The site on the ribonuclease P protein component from Verrucomicrobiota posed a mixed chemical problem. Its nonpolar side chains lay among lysines and arginines, so a binder had to cover greasy surface while accommodating positive charges that are costly to remove from water.

Target sequence: MSACADLDFPRARRLTRPAEFVRVKRDGRTEKGRLLTLGALVVADSLRFRAGFVTSKRVGGAVVRNRIRRQLREIVRRHQGELRDGVWLVVVARPAAARVGLGALEDEWLRLATRASILAARWPD

Starting design, a helical minibinder of 63 residues: NNMTLEEQIARQRRMIAAFWAFGEAMLDMYDAEGDYENRREFKALFMKMYREMNAELAALEAQ

This is the structural model for those sequences.
Amino acid sequence: MSACADLDFPRARRLTRPAEFVRVKRDGRTEKGRLLTLGALVVADSLRFRAGFVTSKRVGGAVVRNRIRRQLREIVRRHQGELRDGVWLVVVARPAAARVGLGALEDEWLRLATRASILAARWPD
Amino acid sequence: NNMTLEEQIARQRRMIAAFWAFGEAMLDMYDAEGDYENRREFKALFMKMYREMNAELAALEAQ
């Protein structure tokens, strides 16, 4: 029995359907960094935020790819209260992601998420 | 910002290669999740889109 609940992004918040991934890839905005590519598509504001996590095959073997997807799910889970609703998000790990720790992945994710304007406003000033 | 026909063709070829790599990563994700139903559906949709992109390339090359 895995400890998925501790490290996994909630299942109800996952993109799973092929058409959804393709729509984000085709119609969304893309932000690229050295470690990650972030695709973001604005959908209806009434819909909950949803995310999918993908790794490049060149990241490494299956064990490495699974570990990185798990790390990315944890990063987004940590920040899910800051994510705006009405967005479908696809996070793709690039080959360099295999050579860094969780902190570097998180830093880059936050930079890309900021550039994609997918972080919700904080409490009103 | 007018691209030449040769530049358009080169860009389309790069887009096709990137799309192929994305497709491989998606199939890997579905394999890792054990999601055979979505994997099968994705592969069909992906191949349809891949064929469309290559048809676009062929149309550019025929100009």

All structures and binding outcomes here were computational predictions, and none was measured.

## Round 1: Asn38Met

The binder's Asn38, in helix 2, hydrogen-bonded to the backbone of target Thr16 and rested against Pro18. With Asn38Met, the design was predicted to bind far worse than the start and had no reliable pose. Methionine cannot reproduce the amide's hydrogen bond, and its extra length may also have fitted poorly.

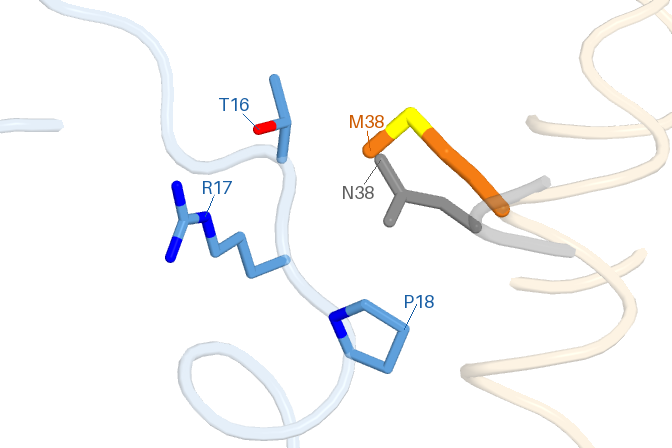
Asn38Met laid onto the earlier pose, with the old side chain gray, the new one orange, and target Thr16, Arg17 and Pro18 blue. These views use one predicted model apiece and draw its polar contacts as dashes; the discussion ignores those that don't recur across predictions.

## Round 2: Phe42Val

Phe42Val shortened a helix 2 side chain that lay against target Pro18 and Val22. The variant ranked worse than the start and could not be placed with confidence. Valine probably lacked the reach to cover this nonpolar patch.

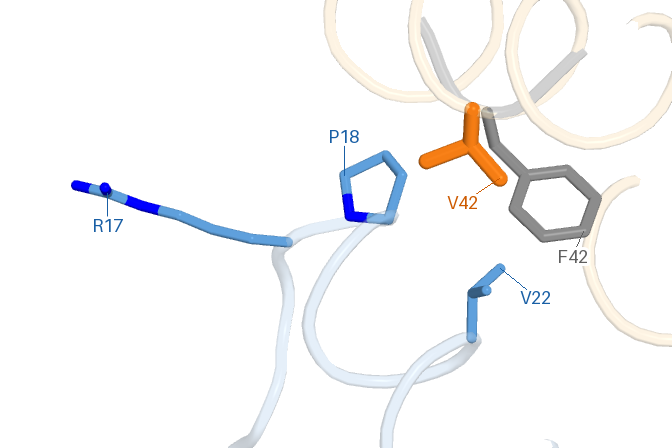
Phe42Val on the earlier pose, with target Arg17, Pro18 and Val22.

## Round 3: Met29Val/Asn38Met

This pair changed Met29, which touched target Phe21 from helix 1, and repeated the Asn38 swap beside target Thr16 and Pro18. It ranked far worse than the start, with no dependable pose. Asn38Met alone had already done comparable damage, so the effect of Met29Val remained unknown.

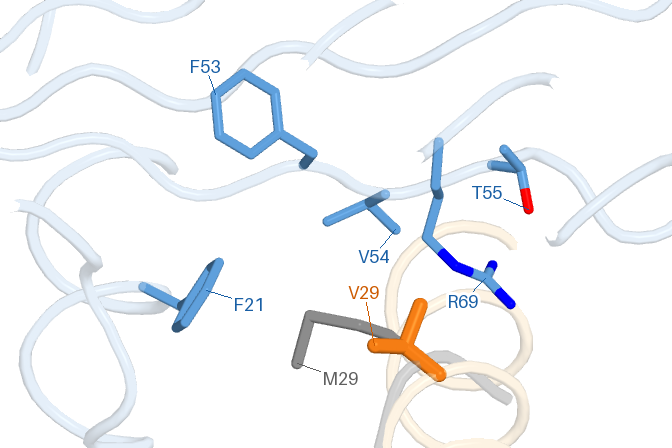
Met29Val on the earlier pose, with target Phe21, Phe53, Val54, Thr55 and Arg69.

## Round 4: Phe22Glu

In helix 1, Phe22Glu put an acid in place of a ring that leaned on target Lys25. Predicted binding was worse than for the start, and the binder's placement was uncertain. Glutamate can pair with lysine, but that possibility apparently did not make up for the lost aromatic surface.

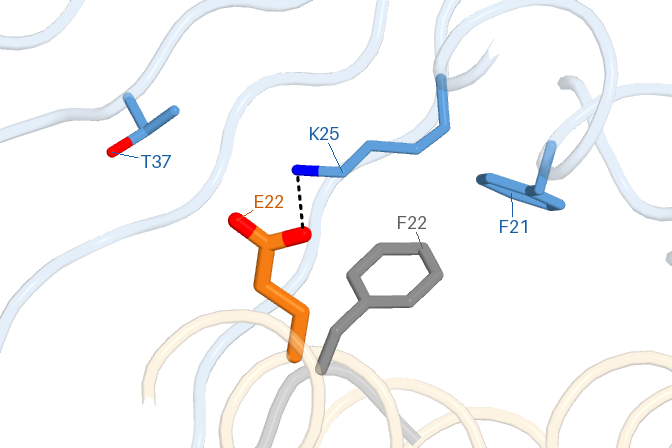
Phe22Glu with target Phe21, Lys25 and Thr37.

## Round 5: Ala25Val

Ala25Val enlarged a helix 1 residue that only grazed target Val54, Thr55, Ser56 and Lys57. The variant was predicted to bind far better and replaced the start as the working design.

Val25 itself made only light contact, with target Val54, Ser56 and Val92. Elsewhere, binder Phe19 gained packing against target Lys25, and binder Ala32 against Lys57. The binder also lost contacts: Met29 with target Phe21, Leu45 with target Val22, and the hydrogen bond from Tyr30 to the target's Thr16 backbone. Valine may have filled spare room and shifted how the helices sat, although its own contacts hardly explained so large a gain.

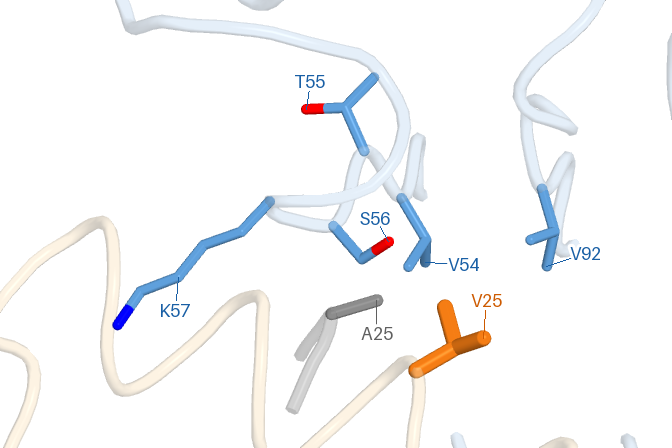
Ala25Val with target Val54, Thr55, Ser56, Lys57 and Val92.

## Round 6: Asp31Lys

Asp31Lys reversed the charge of a helix 1 residue that brushed target Lys57. It ranked far worse than the working design, and no trustworthy pose emerged. Charges act beyond direct contact, so the swap may have turned attraction to this basic surface into repulsion.

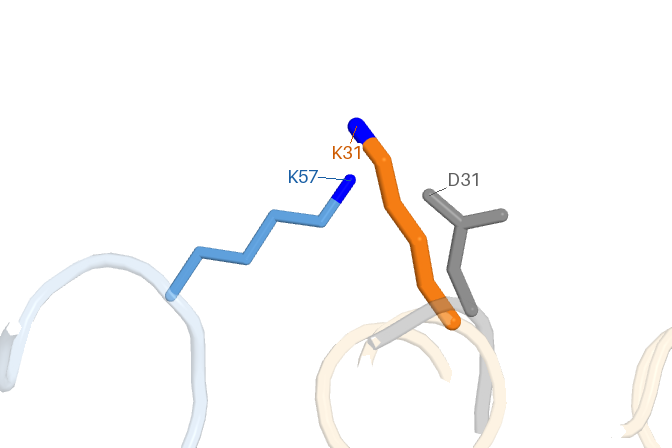
Asp31Lys on the earlier pose, beside target Lys57.

## Round 7: Met26Ile/Met49Trp

These swaps replaced Met26 in helix 1, which sat against target Phe21 and Val54, and Met49 in helix 2, which met target Arg26. Together they gave far worse predicted binding and no settled pose. Branched isoleucine or bulky tryptophan might have failed to fit where flexible methionine had, but their effects could not be separated.

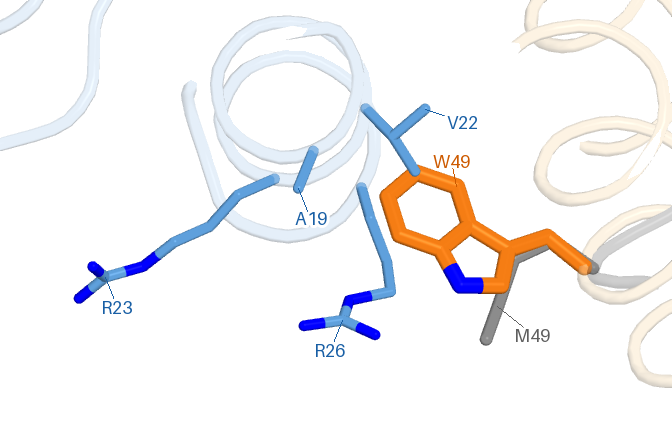
Met49Trp on the earlier pose, with target Ala19, Val22, Arg23 and Arg26.

## Round 8: Asp28Tyr

Asp28, in helix 1, lay against target Ser56 in the working design. Exchanging it for tyrosine left the variant ranked far worse, with its position on the target unresolved. A small acid probably suited this loop and its basic neighbors better than a large neutral ring did.

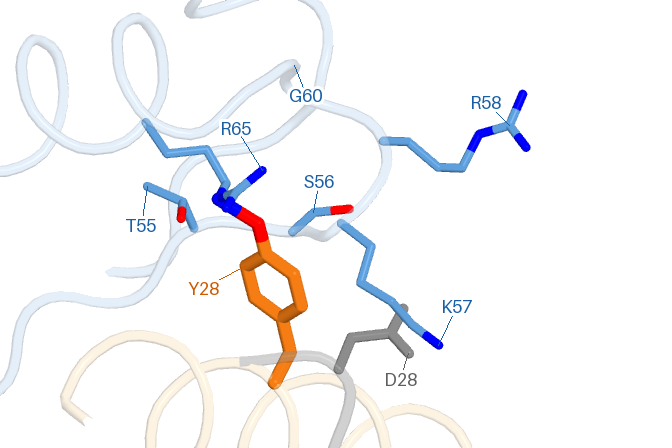
Asp28Tyr with target Thr55, Ser56, Lys57, Arg58 and Arg65.

## Round 9: Met29Phe

Met29Phe introduced a ring where helix 1 now contacted target Val54. The design was predicted to bind far worse and yielded no reliable complex. Both side chains are nonpolar, which suggested a problem of shape: the rigid ring may not have fitted the space that methionine occupied.

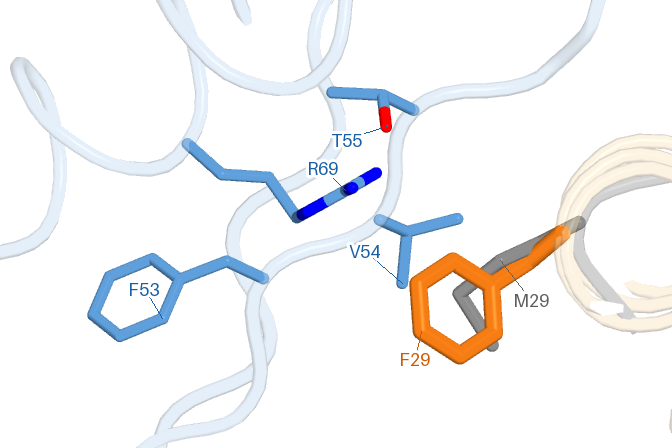
Met29Phe on the earlier pose, with target Phe53, Val54, Thr55 and Arg69.

## Round 10: Glu61Leu

Glu61Leu altered a residue near the end of helix 2 that had no consistent contact with the target. The ranking was essentially unchanged, and the swap was not kept. Leucine also stayed clear of the target, which likely explained the indifference. A salt bridge appeared between binder Glu52 and target Arg26 without evident benefit.

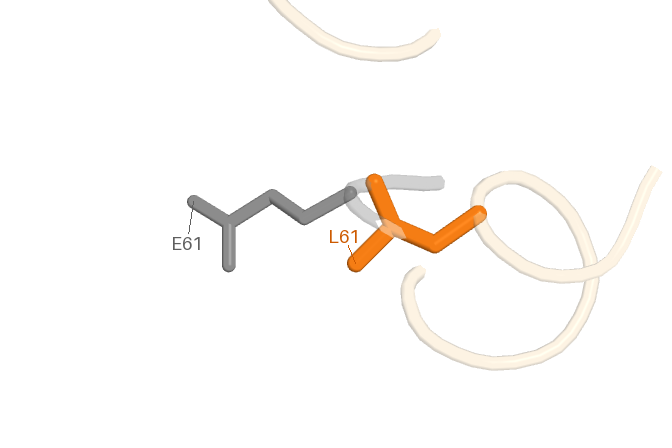
Glu61Leu, with no target residue near enough to be drawn.

## Round 11: Met15Arg

Met15, in helix 1, likewise had no lasting contact with the target. Met15Arg ranked better and joined Val25 in the working design. The arginine hydrogen-bonded to the backbone of target Arg26. Its long side chain can offer donors to a distant carbonyl, and that bond plausibly outweighed the cost of approaching another positive charge.

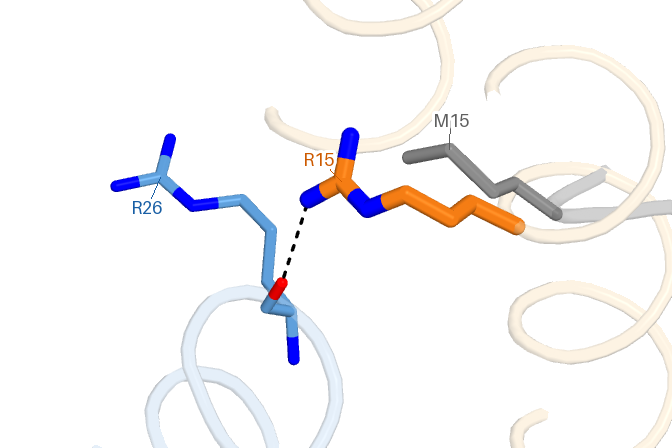
Met15Arg beside target Arg26.

## Round 12: Val25Asn/Tyr30Gln

Amides replaced two lightly engaged helix 1 residues: Val25, near target Val54, Ser56 and Val92, and Tyr30, near target Pro18 and Phe21. The pair was predicted to bind far worse than the updated working design.

Asn25 pressed against target Val92, Gln30 held no steady contact, and binder Asp31 gained a salt bridge to target Lys57. Placing a polar amide against valine may have been costly, as may losing the tyrosine ring, but neither swap was tried alone.

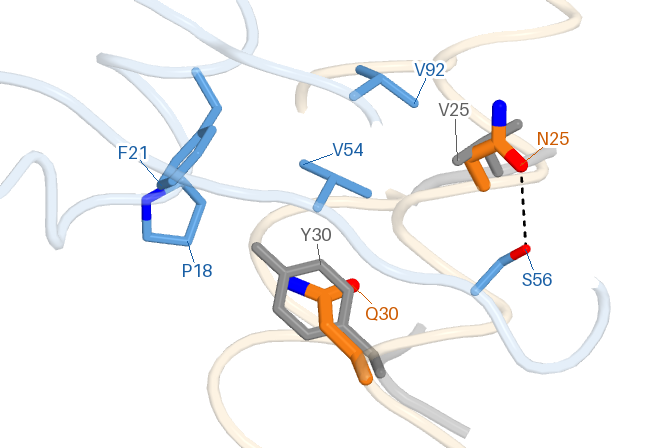
Val25Asn/Tyr30Gln with target Pro18, Phe21, Val54, Ser56 and Val92.

## Round 13: Phe22Val

By this stage the binder's Phe22 nestled against target Phe21, Lys25 and Val90. Trimming it to valine made the design rank far worse and left the pose uncertain. Nonpolar character alone seemed insufficient, probably because spanning those residues took a broad side chain.

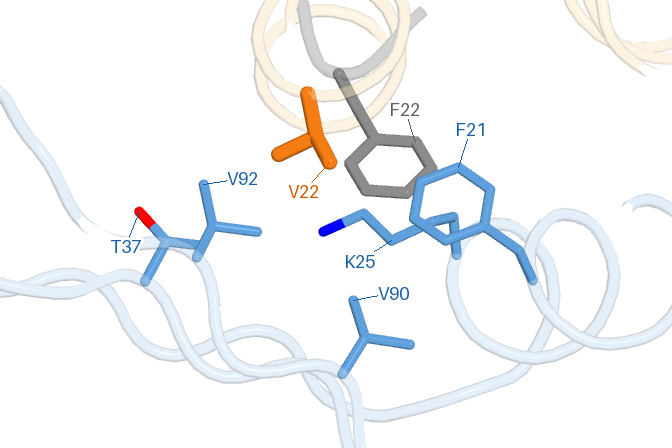
Phe22Val with target Phe21, Lys25, Thr37, Val90 and Val92.

## Round 14: Asp28Ala

Asp28Ala removed the carboxylate from a residue that now touched target Ser56 and Lys57 and hydrogen-bonded to the Lys57 backbone. Predicted binding became far worse, and the binder could not be reliably positioned. Since both small alanine and large tyrosine had fared poorly, the missing charge and hydrogen-bond acceptor were a likelier explanation than size.

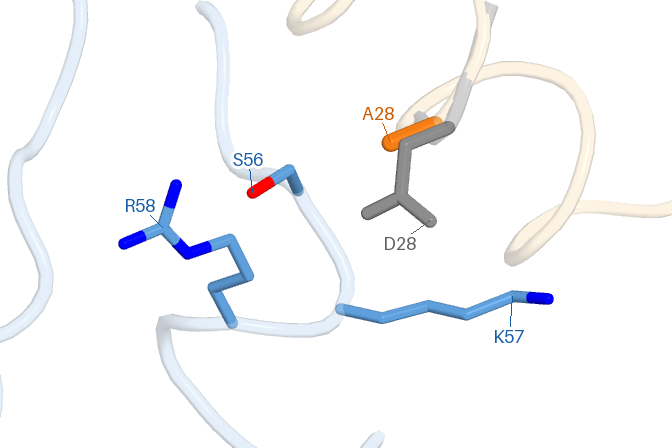
Asp28Ala on the earlier pose, with target Ser56, Lys57 and Arg58.

## Round 15: Ala21Glu/Val25Ala

Ala21Glu added an acid at a helix 1 position with no stable target contact, while Val25Ala restored the starting residue near target Val54, Ser56 and Val92. The combination ranked far worse.

Glu21 found no steady partner, Ala25 settled against target Ser56, and binder Glu33 lost its salt bridge to target Arg65. Round 5 pointed to the loss of valine as the likely cause, though a contribution from Glu21 could not be excluded.

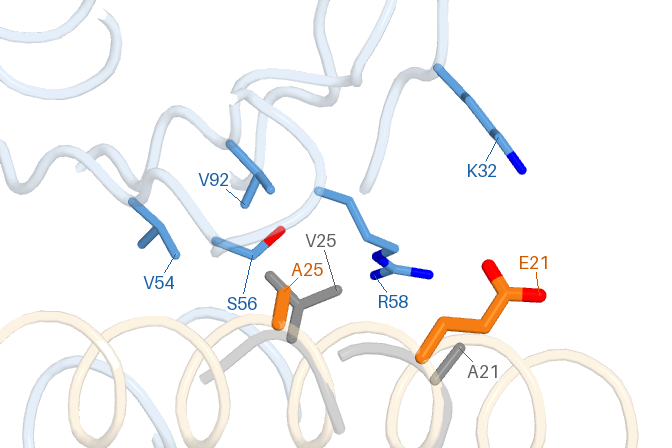
Ala21Glu/Val25Ala with target Lys32, Val54, Ser56, Arg58 and Val92.

## Round 16: Phe22Glu

Phe22Glu was tried again, this time with the ring contacting target Phe21, Lys25 and Val90. The variant was predicted to bind far worse than the working design.

Glu22 kept only the contact with Lys25. Binder Phe19 came away from target Val22, and binder Asp28 lost its packing and backbone hydrogen bond at target Lys57. These wider losses suggested that the ring helped to seat much of helix 1.

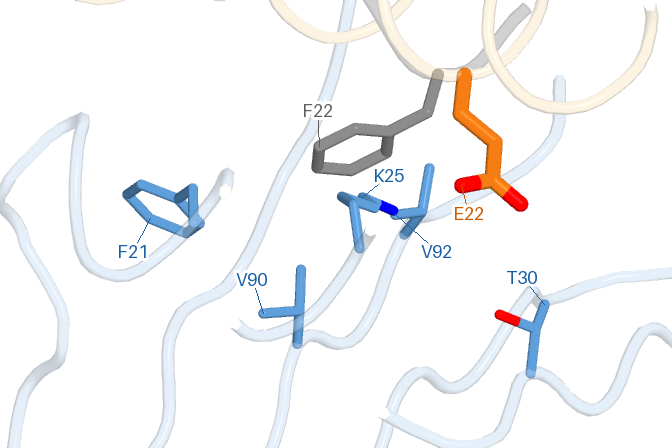
Phe22Glu with target Phe21, Lys25, Thr30, Val90 and Val92.

## Round 17: Ala18Asp/Met49Ala

Ala18Asp changed a helix 1 residue that skimmed target Lys25, and Met49Ala shortened a helix 2 residue lying on target Val22 and Arg26. The pair ranked far better, and both swaps entered the working design.

Asp18 formed a salt bridge with target Lys32, while Ala49 still touched Arg26 but no longer reached Val22. The new charge pair may have helped, and so may the extra room around target Arg26. Neither swap was isolated, so the gain belonged to the pair.

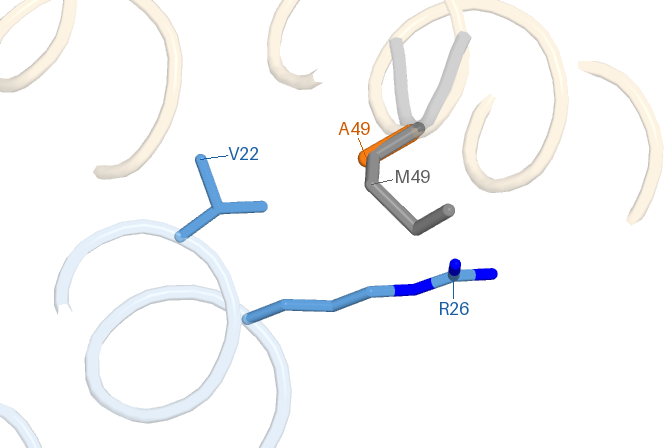
Met49Ala with target Val22 and Arg26.

## The final design

The best design overall carried Met15Arg/Ala18Asp/Ala25Val/Met49Ala. It was predicted to bind far better than the start, and its interface was modelled with confidence.

Final sequence: NNMTLEEQIARQRRRIADFWAFGEVMLDMYDAEGDYENRREFKALFMKAYREMNAELAALEAQ

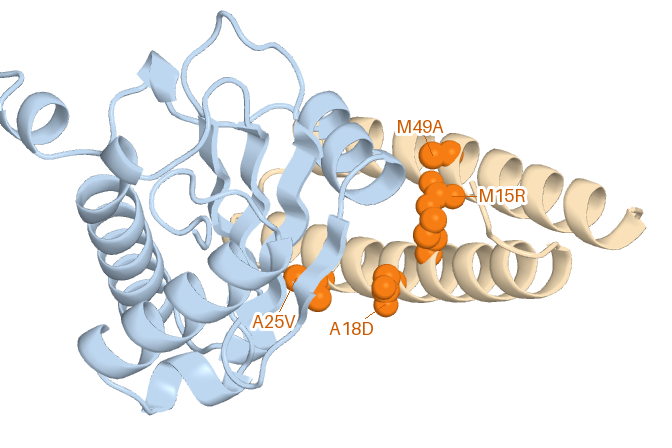
The whole final complex, with the target pale blue, the binder pale orange, and side chains that differ from the start as orange spheres.

The predictions favored a closely fitted nonpolar center on helix 1. Binder Phe22 covered target Phe21, Lys25, Val90 and Val92, with the binder's Phe19 alongside. Valine was preferred to alanine at position 25, and flexible Met26 and Met29 lay against target Val54. From helix 2, Phe42 and Leu45 covered the area around target Pro18, where asparagine suited position 38 better than methionine did.

Around that center, the favored design was mostly acidic. Binder Asp18 paired with target Lys32, Glu33 with target Arg65 and Arg69, and Glu52 and Glu56 with target Arg26, which also rested against the binder's small Ala49. Aspartate was preferred at binder positions 28 and 31. Arg15 was a useful exception, reaching the target's backbone despite a like charge nearby.

The predictions argued against shrinking the binder's Phe22 or Phe42, putting an acid at position 22 or a phenyl ring at 29, removing the carboxylate at 28, and reversing the charge at 31.